The target is GfV-B65-ORF1.

Target sequence: MIICLSLFFRSSIATMSGHLGGSEWVDKLVADIIACDNELQAYTQLEKIGTDEKIKMATIRAKKEMLIVELRRAVRFWSVVPAYIKDIILSSTM

Starting antibody Fv, with its heavy chain (HC) and light chain (LC) each numbered sequentially: VH: QVQLQQSGAEVKKPGESLKISCKGSGYDFTFHWIGWVRQMPGKGLEWMGIILPLVSLTRYSPSFQGQVTISADKSISTAYMQWSSLKASDTAMYYCARDIDEGDGLDFPFLPDAFDIWGQGTMVTVSS VL: DIQMTQSPSTLSASVGDRVTITCRASQSVKNNRAWYQQKPGKAPKLLIYQASTLQSGVPSRFSGSESGTEFTLTISSLQPDDFATYYCQQYFAGIFTFGQGTKLEIK

Predicted starting complex, target first:
């Protein structure tokens, strides 16, 4: 499943409310990353992975990397970043 | 000690709403999935859904999607299940249960696994 | 959805017996698999997770294994405390599925 990113692109409300709306937005980003991981893990448990499955996995990985970029941006001015968020961000080599 | 304490037994009529609770103590509540399991009288276990309180990530069994709402308030370490309109067929024991995963996996953190701690159950009786 | 069949539905056995309870999934996938014990009027108790890992505090006479679509719970020497209902469980692709249960009764 490809999640549309239009809700998050250039939103004036999200930009203007970064400090107060930031924790809710961060929670959504983290939730979406965890959902990607759960979906990817299901594919790794299949006996056979064909071309269609490989394409879907690549799509989910690309989405996860985009979400991690947005997460890094969303917490860049936080004075304290929780360890679980740091760990998620560090899981990307981008 | 790690515990899940559920709200008390309920006797309700069809059409009434209900919200039952599950309070965790003795561990970091927000980092563990909380599942809900139904057991109808004399029947087996049925998974209803799970929630990760850390980020309110919720998943429902297809059999229960749209019939209940699962939520959590991590500030008071409490998960909830809620019906907007009860039916007689909702008469059952309802358990909450903690998933053993604590979010420390390297490849796939926060992956559901199995329920290691169970609440005592909330008996819900719906009769006309 | 993956269908799961637990057998037998009822098992009569004597203290000291070796018993085996089996679950079969409809498809050959590896995933998180668990076993629970439930006594009348009580919440379920986790025995085995990850197919073969014994939960803390569970006696070593309990063991679990899996092969292909099938996974099993074995009690090596049945004790009086072991008469209960047993449930298997699998997690796959966002879904938990419980088996129908096996009632283990004293012969």
């Amino acid at each position: 499943m490809i999640i549309c990113l239009s809700l998050f692109f250039r939103s004036s409300i999200a930009t203007m409310s970064g400090h107060l709306g930031g924790s809710e937005w961060v929670d959504k980003l983290v939730a979406d990353i965890i959902a990607c991981d759960n979906e990817l893990q299901a594919y790794t448990q299949l006996e056979k992975i064909g071309t269609d499955e490989k394409i879907k996995m690549a799509t989910i990985r690309a989405k996860k990397e985009m979400l991690i970029v947005e997460l890094r941006r969303a917490v860049r001015f936080w004075s304290v970043v929780p360890a679980y968020i740091k760990d998620i961000i560090l899981s990307s080599t981008m | 000690q790690v515990q899940l304490q559920q709200s008390g037994a309920e006797v309700k009529k069809p059409g009434e709403s209900l919200k039952i609770s599950c309070k965790g103590s003795g561990y970091d509540f927000t980092f563990h999935w909380i599942g809900w399991v139904r057991q109808m009288p004399g029947k087996g276990l049925e998974w209803m859904g799970i929630i990760l309180p850390l980020v309110s990530l919720t998943r429902y069994s297809p059999s229960f999607q749209g019939q209940v709402t699962i939520s959590a308030d991590k500030s008071i370490s409490t998960a909830y299940m809620q019906w907007s309109s009860l039916k007689a067929s909702d008469t059952a024991m309802y358990y909450c249960a903690r998933d053993i995963d604590e979010g420390d996996g390297l490849d796939f953190p926060f992956l559901p696994d199995a329920f290691d701690i169970w609440g005592q159950g909330t008996m819900v009786t719906v009769s006309s | 959805d993956i269908q799961m069949t637990q057998s037998p539905s009822t098992l009569s056995a004597s203290v000291g017996d070796r018993v085996t309870i089996t679950c079969r999934a409809s498809q050959s996938v590896k995933n998180n698999r668990a076993w629970y014990q439930q006594k009348p009027g009580k919440a379920p108790k986790l025995l085995i997770y990850q197919a073969s890992t014994l939960q803390s505090g569970v006696p070593s006479r309990f063991s679990g294994s899996e092969s292909g679509t099938e996974f099993t719970l074995t009690i090596s020497s049945l004790q009086p405390d072991d008469f209960a209902t047993y449930y298997c469980q699998q997690y796959f692709a966002g879904i938990f599925t419980f088996g129908q249960g096996t009632k283990l009764e004293i012969k």

Every structure and outcome here comes from computer prediction, and none from an experiment.

## Trial 1: HC L57T and LC V29A

We begin with HC L57T and LC V29A. HC L57, in CDR-H2, rests against target A31 and I34, while LC V29, in CDR-L1, just grazes target Q45.

With these replacements in place, predicted binding falls. HC T57 only brushes A31, LC A29 still grazes Q45, and HC F110 loses its backbone hydrogen bond to target N38. Threonine is probably too short and polar to cover this hydrophobic patch. We keep the start as the working design.

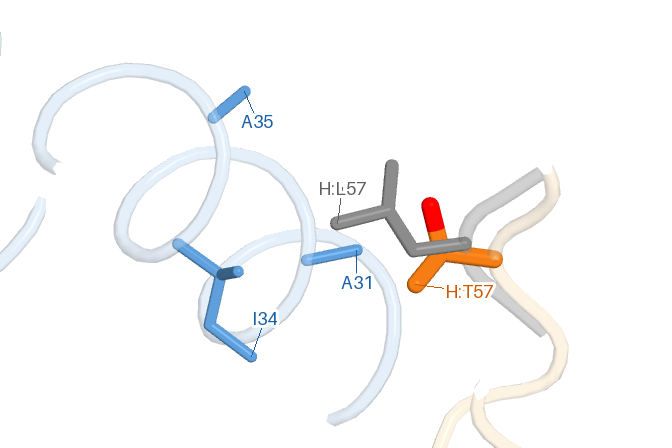
HC L57T beside target A31, I34 and A35, with the old side chain gray, the new one orange and target residues blue. Dashes in these pictures mark polar contacts in a single prediction; the description keeps to bonds found in a majority of the models.

## Trial 2: HC F31I and LC K30H

HC F31I replaces a CDR-H1 ring lying against target Y84. LC K30H replaces a CDR-L1 lysine in faint contact with target Q45.

We evaluate the pair, and the predicted effect is strongly unfavorable. No reliable pose emerges, so we have no new contacts to read. Losing the aromatic partner for Y84 may matter, but either replacement could be responsible.

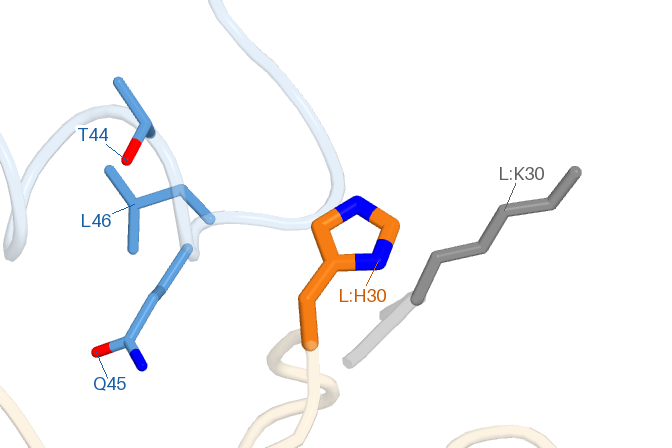
LC K30H with target T44, Q45 and L46.

## Trial 3: HC L111N and P112V

Now to CDR-H3, with HC L111N and P112V. The leucine sits against target N38 and Q41, and the proline skims N38.

With these two, the binder is predicted to grip the target far worse, and its placement becomes uncertain. Asparagine offers less nonpolar surface than leucine, which is one possible cause. We stay with the starting design.

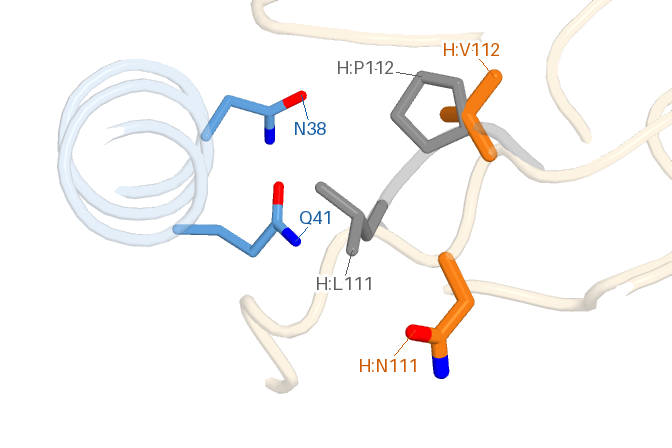
HC L111N and P112V, overlaid on the earlier pose, with target N38 and Q41.

## Trial 4: HC L106F and F108Q

In the same loop, we try HC L106F and F108Q. HC L106 has no consistent partner, while HC F108 leans on target D37, L40 and Q41.

Here is the call: predicted binding is up. The binder shifts, HC F106 meets target D87, and HC Q108 makes no lasting contact. HC L111 adds target D37, and LC Y91 gains a hydrogen bond to target Q45 through backbone, while the salt bridge from framework HC K74 to target D27 goes. Moving the ring along the loop may allow a better fit. Both replacements enter the working design.

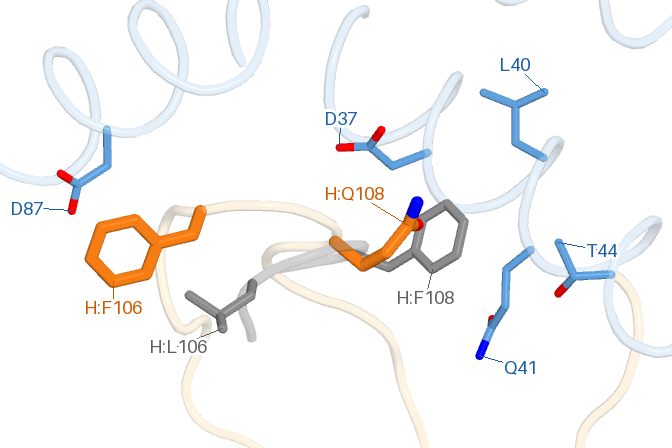
HC L106F and F108Q with target D37, L40, Q41, T44 and D87.

## Trial 5: HC L57F and L111Y

HC L57F and L111Y turn two leucines aromatic. The first covers target A31 and I34, and the second target D37, N38 and Q41.

With both in place, modelled binding falls. HC F57 extends to target A35 and HC W33 reaches I34, but HC Y111 lets go of D37, and LC N32 loses a hydrogen bond to target Q45. Notice that added contacts need not help: the larger rings may disturb the fit elsewhere. Both leucines stay.

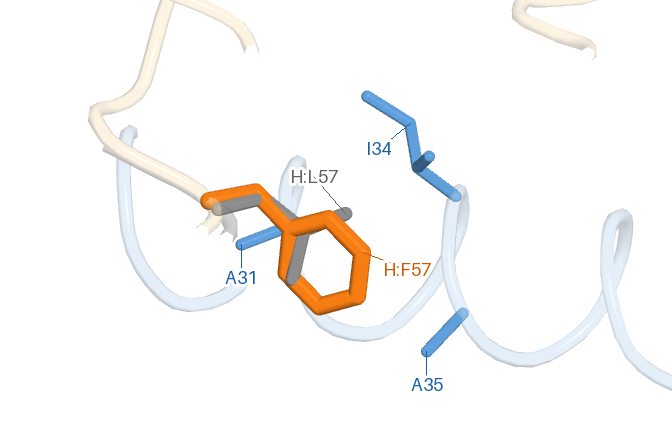
HC L57F with target A31, I34 and A35.

## Trial 6: HC F106D and F110V

Next come HC F106D and F110V, both in CDR-H3. HC F106 rests on target D87. HC F110 lies against target I34 and hydrogen-bonds through backbone to target N38.

The computed verdict on this pair is strongly unfavorable. HC D106 hardly reaches D87, and HC V110 holds no stable contact. Aspartate likely repels the acidic D87, and valine seems too small to stand in for the ring. We keep both phenylalanines.

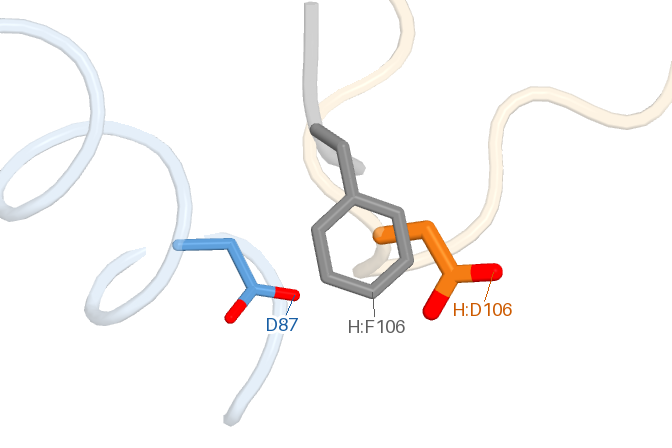
HC F106D with target D87, the old binder overlaid on the new pose.

## Trial 7: HC F110D and L111Y

HC F110D and L111Y change two neighbors, which together span target I34, D37, N38 and Q41.

With them, the binder is expected to grip far worse, and no trustworthy pose remains. Aspartate would put a negative charge by hydrophobic I34 and near acidic D37, a plausible mismatch. But HC L111Y also featured in the decline in trial 5, so it may share the blame. Neither is kept.

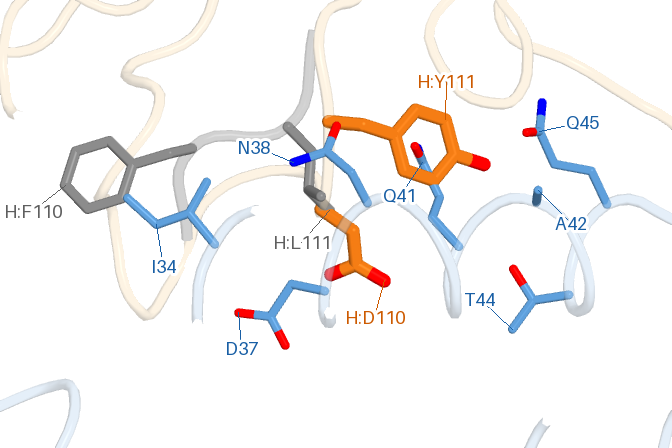
HC F110D and L111Y, overlaid on the earlier pose, with target I34, D37, N38, Q41 and nearby residues.

## Trial 8: HC L54Q and LC Y91F

We turn to HC L54Q and LC Y91F. HC L54, in CDR-H2, touches target Y84. LC Y91, in CDR-L3, hydrogen-bonds to target N38 and, through backbone, to target Q45.

The call here: predicted binding is down. HC Q54 stays against Y84 and even adds a hydrogen bond. LC F91 keeps the Q45 bond but, lacking a hydroxyl, loses the one to N38. Perhaps Y84 prefers a nonpolar neighbor, or the N38 bond matters in this pose. The working design is unchanged.

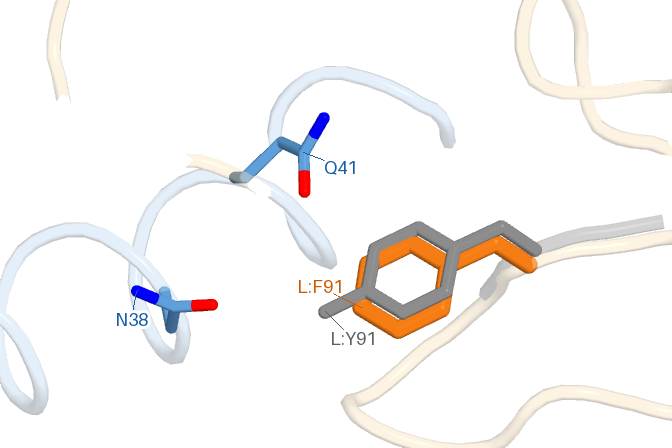
LC Y91F with target N38 and Q41.

## Trial 9: HC P109R and P112L

HC P109R and P112L remove two CDR-H3 prolines, which lightly touch target D37 and N38, respectively.

With this pair in place, predicted binding rises. The pose moves again. HC L112 forms a backbone hydrogen bond to target Q41, while HC R109 finds no regular partner. HC R59 now bonds to N38, which HC L111 and LC Y91 release, and HC F106 reaches target I34 and I88.

Proline restricts the backbone and has no amide hydrogen to donate, so freeing the loop may help. Yet valine at HC 112 accompanied a steep predicted drop in trial 3, so proline removal is no guarantee. We carry both replacements forward.

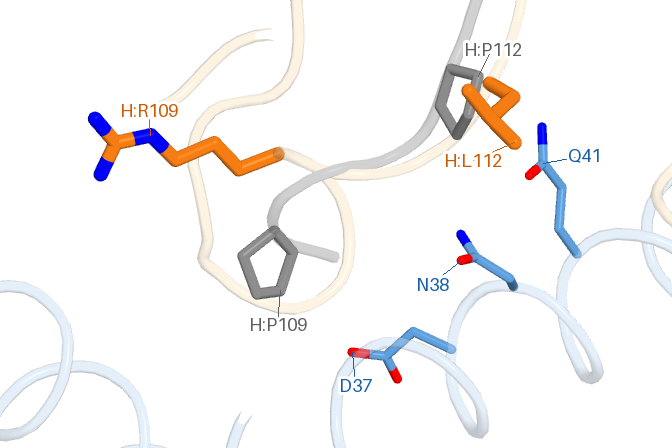
HC P109R and P112L with target D37, N38 and Q41.

## Trial 10: HC F31Y and L52R

HC F31Y adds a hydroxyl to the ring against target Y84. HC L52R replaces a CDR-H2 leucine resting on target I34.

On evaluation, the predicted effect is strongly unfavorable, and the binder cannot be placed with confidence. A bulky, charged arginine against I34 is the natural suspect, although both replacements of HC F31 have now coincided with an uncertain pose. We discard the pair.

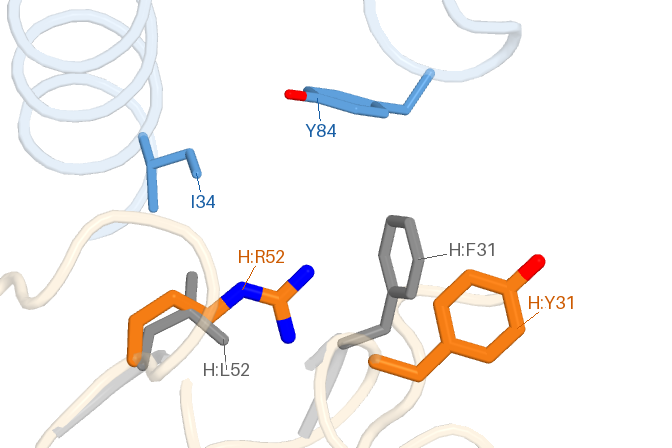
HC F31Y and L52R, overlaid on the earlier pose, with target I34 and Y84.

## Trial 11: HC D107P and F110Y

Back in CDR-H3, we make HC D107P and F110Y. The aspartate grazes target D37 and K64. The phenylalanine covers target I34 and has its backbone bond to target N38.

With these, the binder is predicted to grip better. HC P107 settles against D37, and HC Y110 preserves both interactions. HC F106 trades I34 for target I33, K64 and D87. Proline removes a negative charge near D37 and may stiffen the loop in a useful shape, though the hydroxyl could contribute too. Both join the working design.

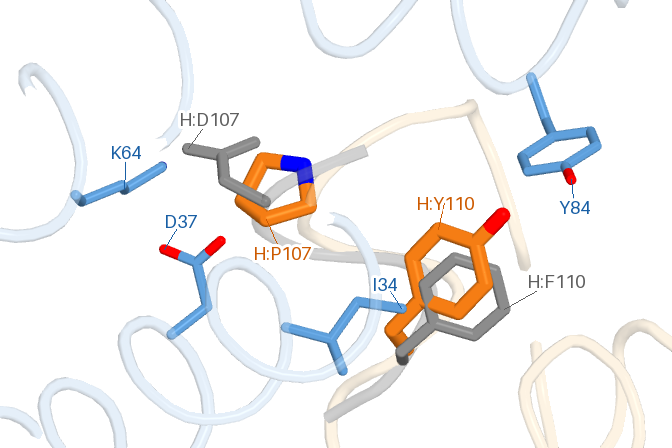
HC D107P and F110Y with target I34, D37, K64 and Y84.

## Trial 12: LC N32R and Y91N

LC N32R and Y91N surround target Q45. LC N32, in CDR-L1, presses on it and hydrogen-bonds to it, and LC Y91 bonds to it through backbone.

Here is the call: predicted binding is flat. LC R32 lies along target Q41 and Q45 without the hydrogen bond, while LC N91 keeps its own. HC W33, S56 and R59 pick up target F9, S12 and F8, respectively, but HC L112 loses its bond to Q41. Gains and losses may cancel, and the working design stands.

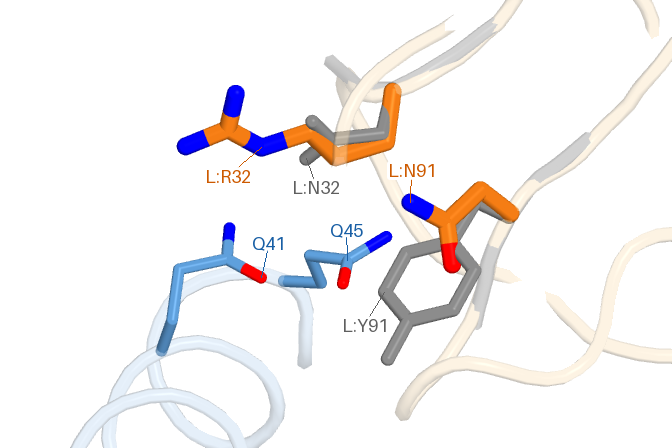
LC N32R and Y91N with target Q41 and Q45, the old binder overlaid on the new pose.

## Trial 13: HC L52M and Y110R

HC L52M and Y110R replace two residues that both lean on target I34.

With them in place, modelled binding falls sharply. HC M52 scarcely touches I34. HC R110 keeps that contact and the backbone bond to target N38, but HC F106 comes away from target I33, K64 and S91. Leucine and an aromatic ring may support the loop better than two flexible side chains do. We keep neither replacement.

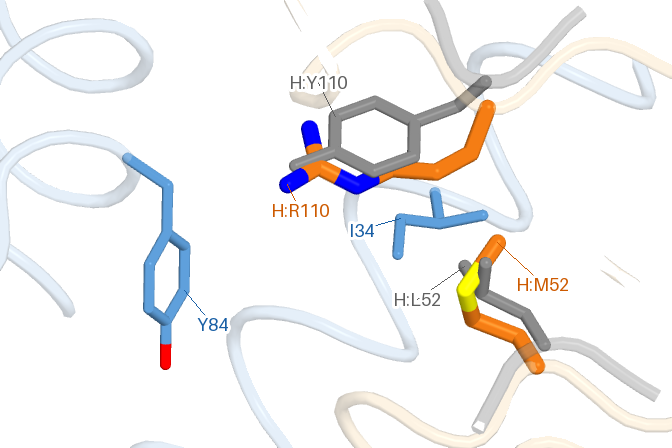
HC L52M and Y110R with target I34 and Y84.

## Trial 14: HC L54T and LC F92L

Consider HC L54T and LC F92L. HC L54 touches target Y84, and LC F92, in CDR-L3, spreads across target A42, Q45 and L46.

The computed assessment is unfavorable. HC T54 still meets Y84 and HC F106 adds target D37, but LC L92 retains only Q45, and LC K30 loses a backbone hydrogen bond to that residue. Leucine seems unable to span what the ring covers. The working design stays as it is.

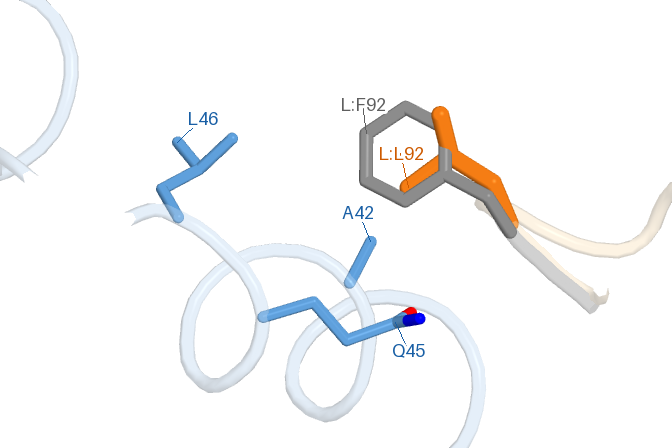
LC F92L with target A42, Q45 and L46.

## Trial 15: LC S28D and N32D

LC S28D and N32D put two aspartates in CDR-L1. The serine hydrogen-bonds to target E47, and the asparagine to target Q45.

With this pair, the binder is predicted to grip far worse, with no dependable pose. Aspartate side chains normally cannot donate hydrogen bonds, and one would face the negative E47, so repulsion is a likely reason. We set both aside.

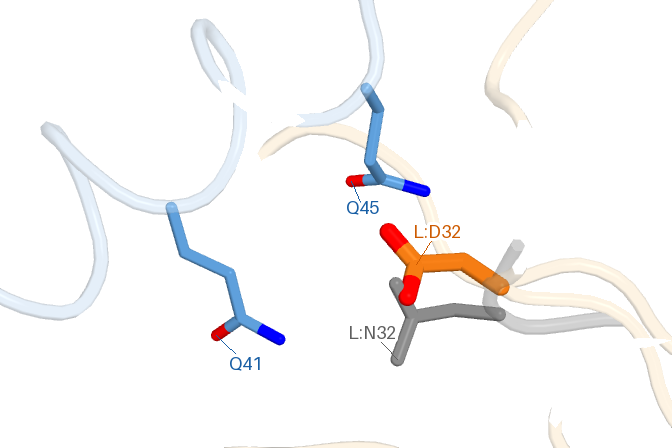
LC N32D, overlaid on the earlier pose, with target Q41 and Q45.

## Trial 16: HC L54Y and P107Y

HC L54Y and P107Y introduce two tyrosines, where leucine touches target Y84 and proline touches target D37.

The call for these: predicted binding is far down. The pose is too uncertain for contacts to explain it. The rings may crowd the interface, or the loop may need its proline. Neither is adopted.

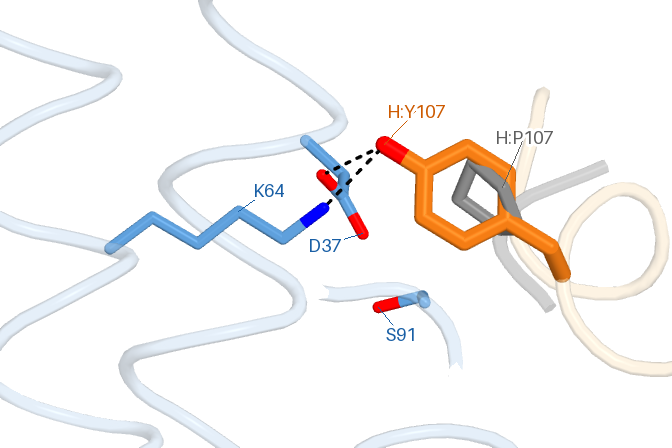
HC P107Y with target D37, K64 and S91.

## What the predictions favor

The best design comes from trial 11, with a confidently modelled interface and far better predicted binding than the start. It carries HC L106F, D107P, F108Q, P109R, F110Y and P112L, all in CDR-H3.

Final sequence: VH: QVQLQQSGAEVKKPGESLKISCKGSGYDFTFHWIGWVRQMPGKGLEWMGIILPLVSLTRYSPSFQGQVTISADKSISTAYMQWSSLKASDTAMYYCARDIDEGDGFPQRYLLDAFDIWGQGTMVTVSS VL: DIQMTQSPSTLSASVGDRVTITCRASQSVKNNRAWYQQKPGKAPKLLIYQASTLQSGVPSRFSGSESGTEFTLTISSLQPDDFATYYCQQYFAGIFTFGQGTKLEIK

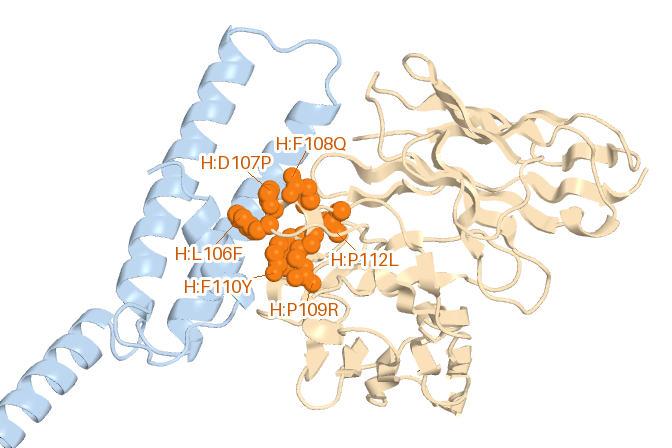
The whole final complex, with the target pale blue, the binder pale orange and side chains that differ from the start as orange spheres.

So what does this target want? Every replacement came paired, so the lessons for single positions are inferences.

In CDR-H3, the predictions favor aromatic rings at HC 106, against target I33, K64, D87, I88 and S91, and at HC 110, against target I34. They favor proline at HC 107 by target D37, and leucines at HC 111 and 112 by target Q41.

Around that loop, they favor moderately sized nonpolar side chains: HC L52, V55 and L57 along the target helix from D27 to I34, and HC L54 with HC F31 at target Y84. HC R59 supplies a hydrogen bond to target N38. On the other chain, they favor the ring of LC F92 over target A42, Q45 and L46, with hydrogen bonds around target Q45 and E47, though LC 32 and 91 show some tolerance.

The predictions argue against acidic side chains facing target D37, E47 or D87, charges against target I34, shrinking the rings at HC 106, HC 110 or LC 92, and swapping the CDR-H2 leucines for polar or bulkier residues.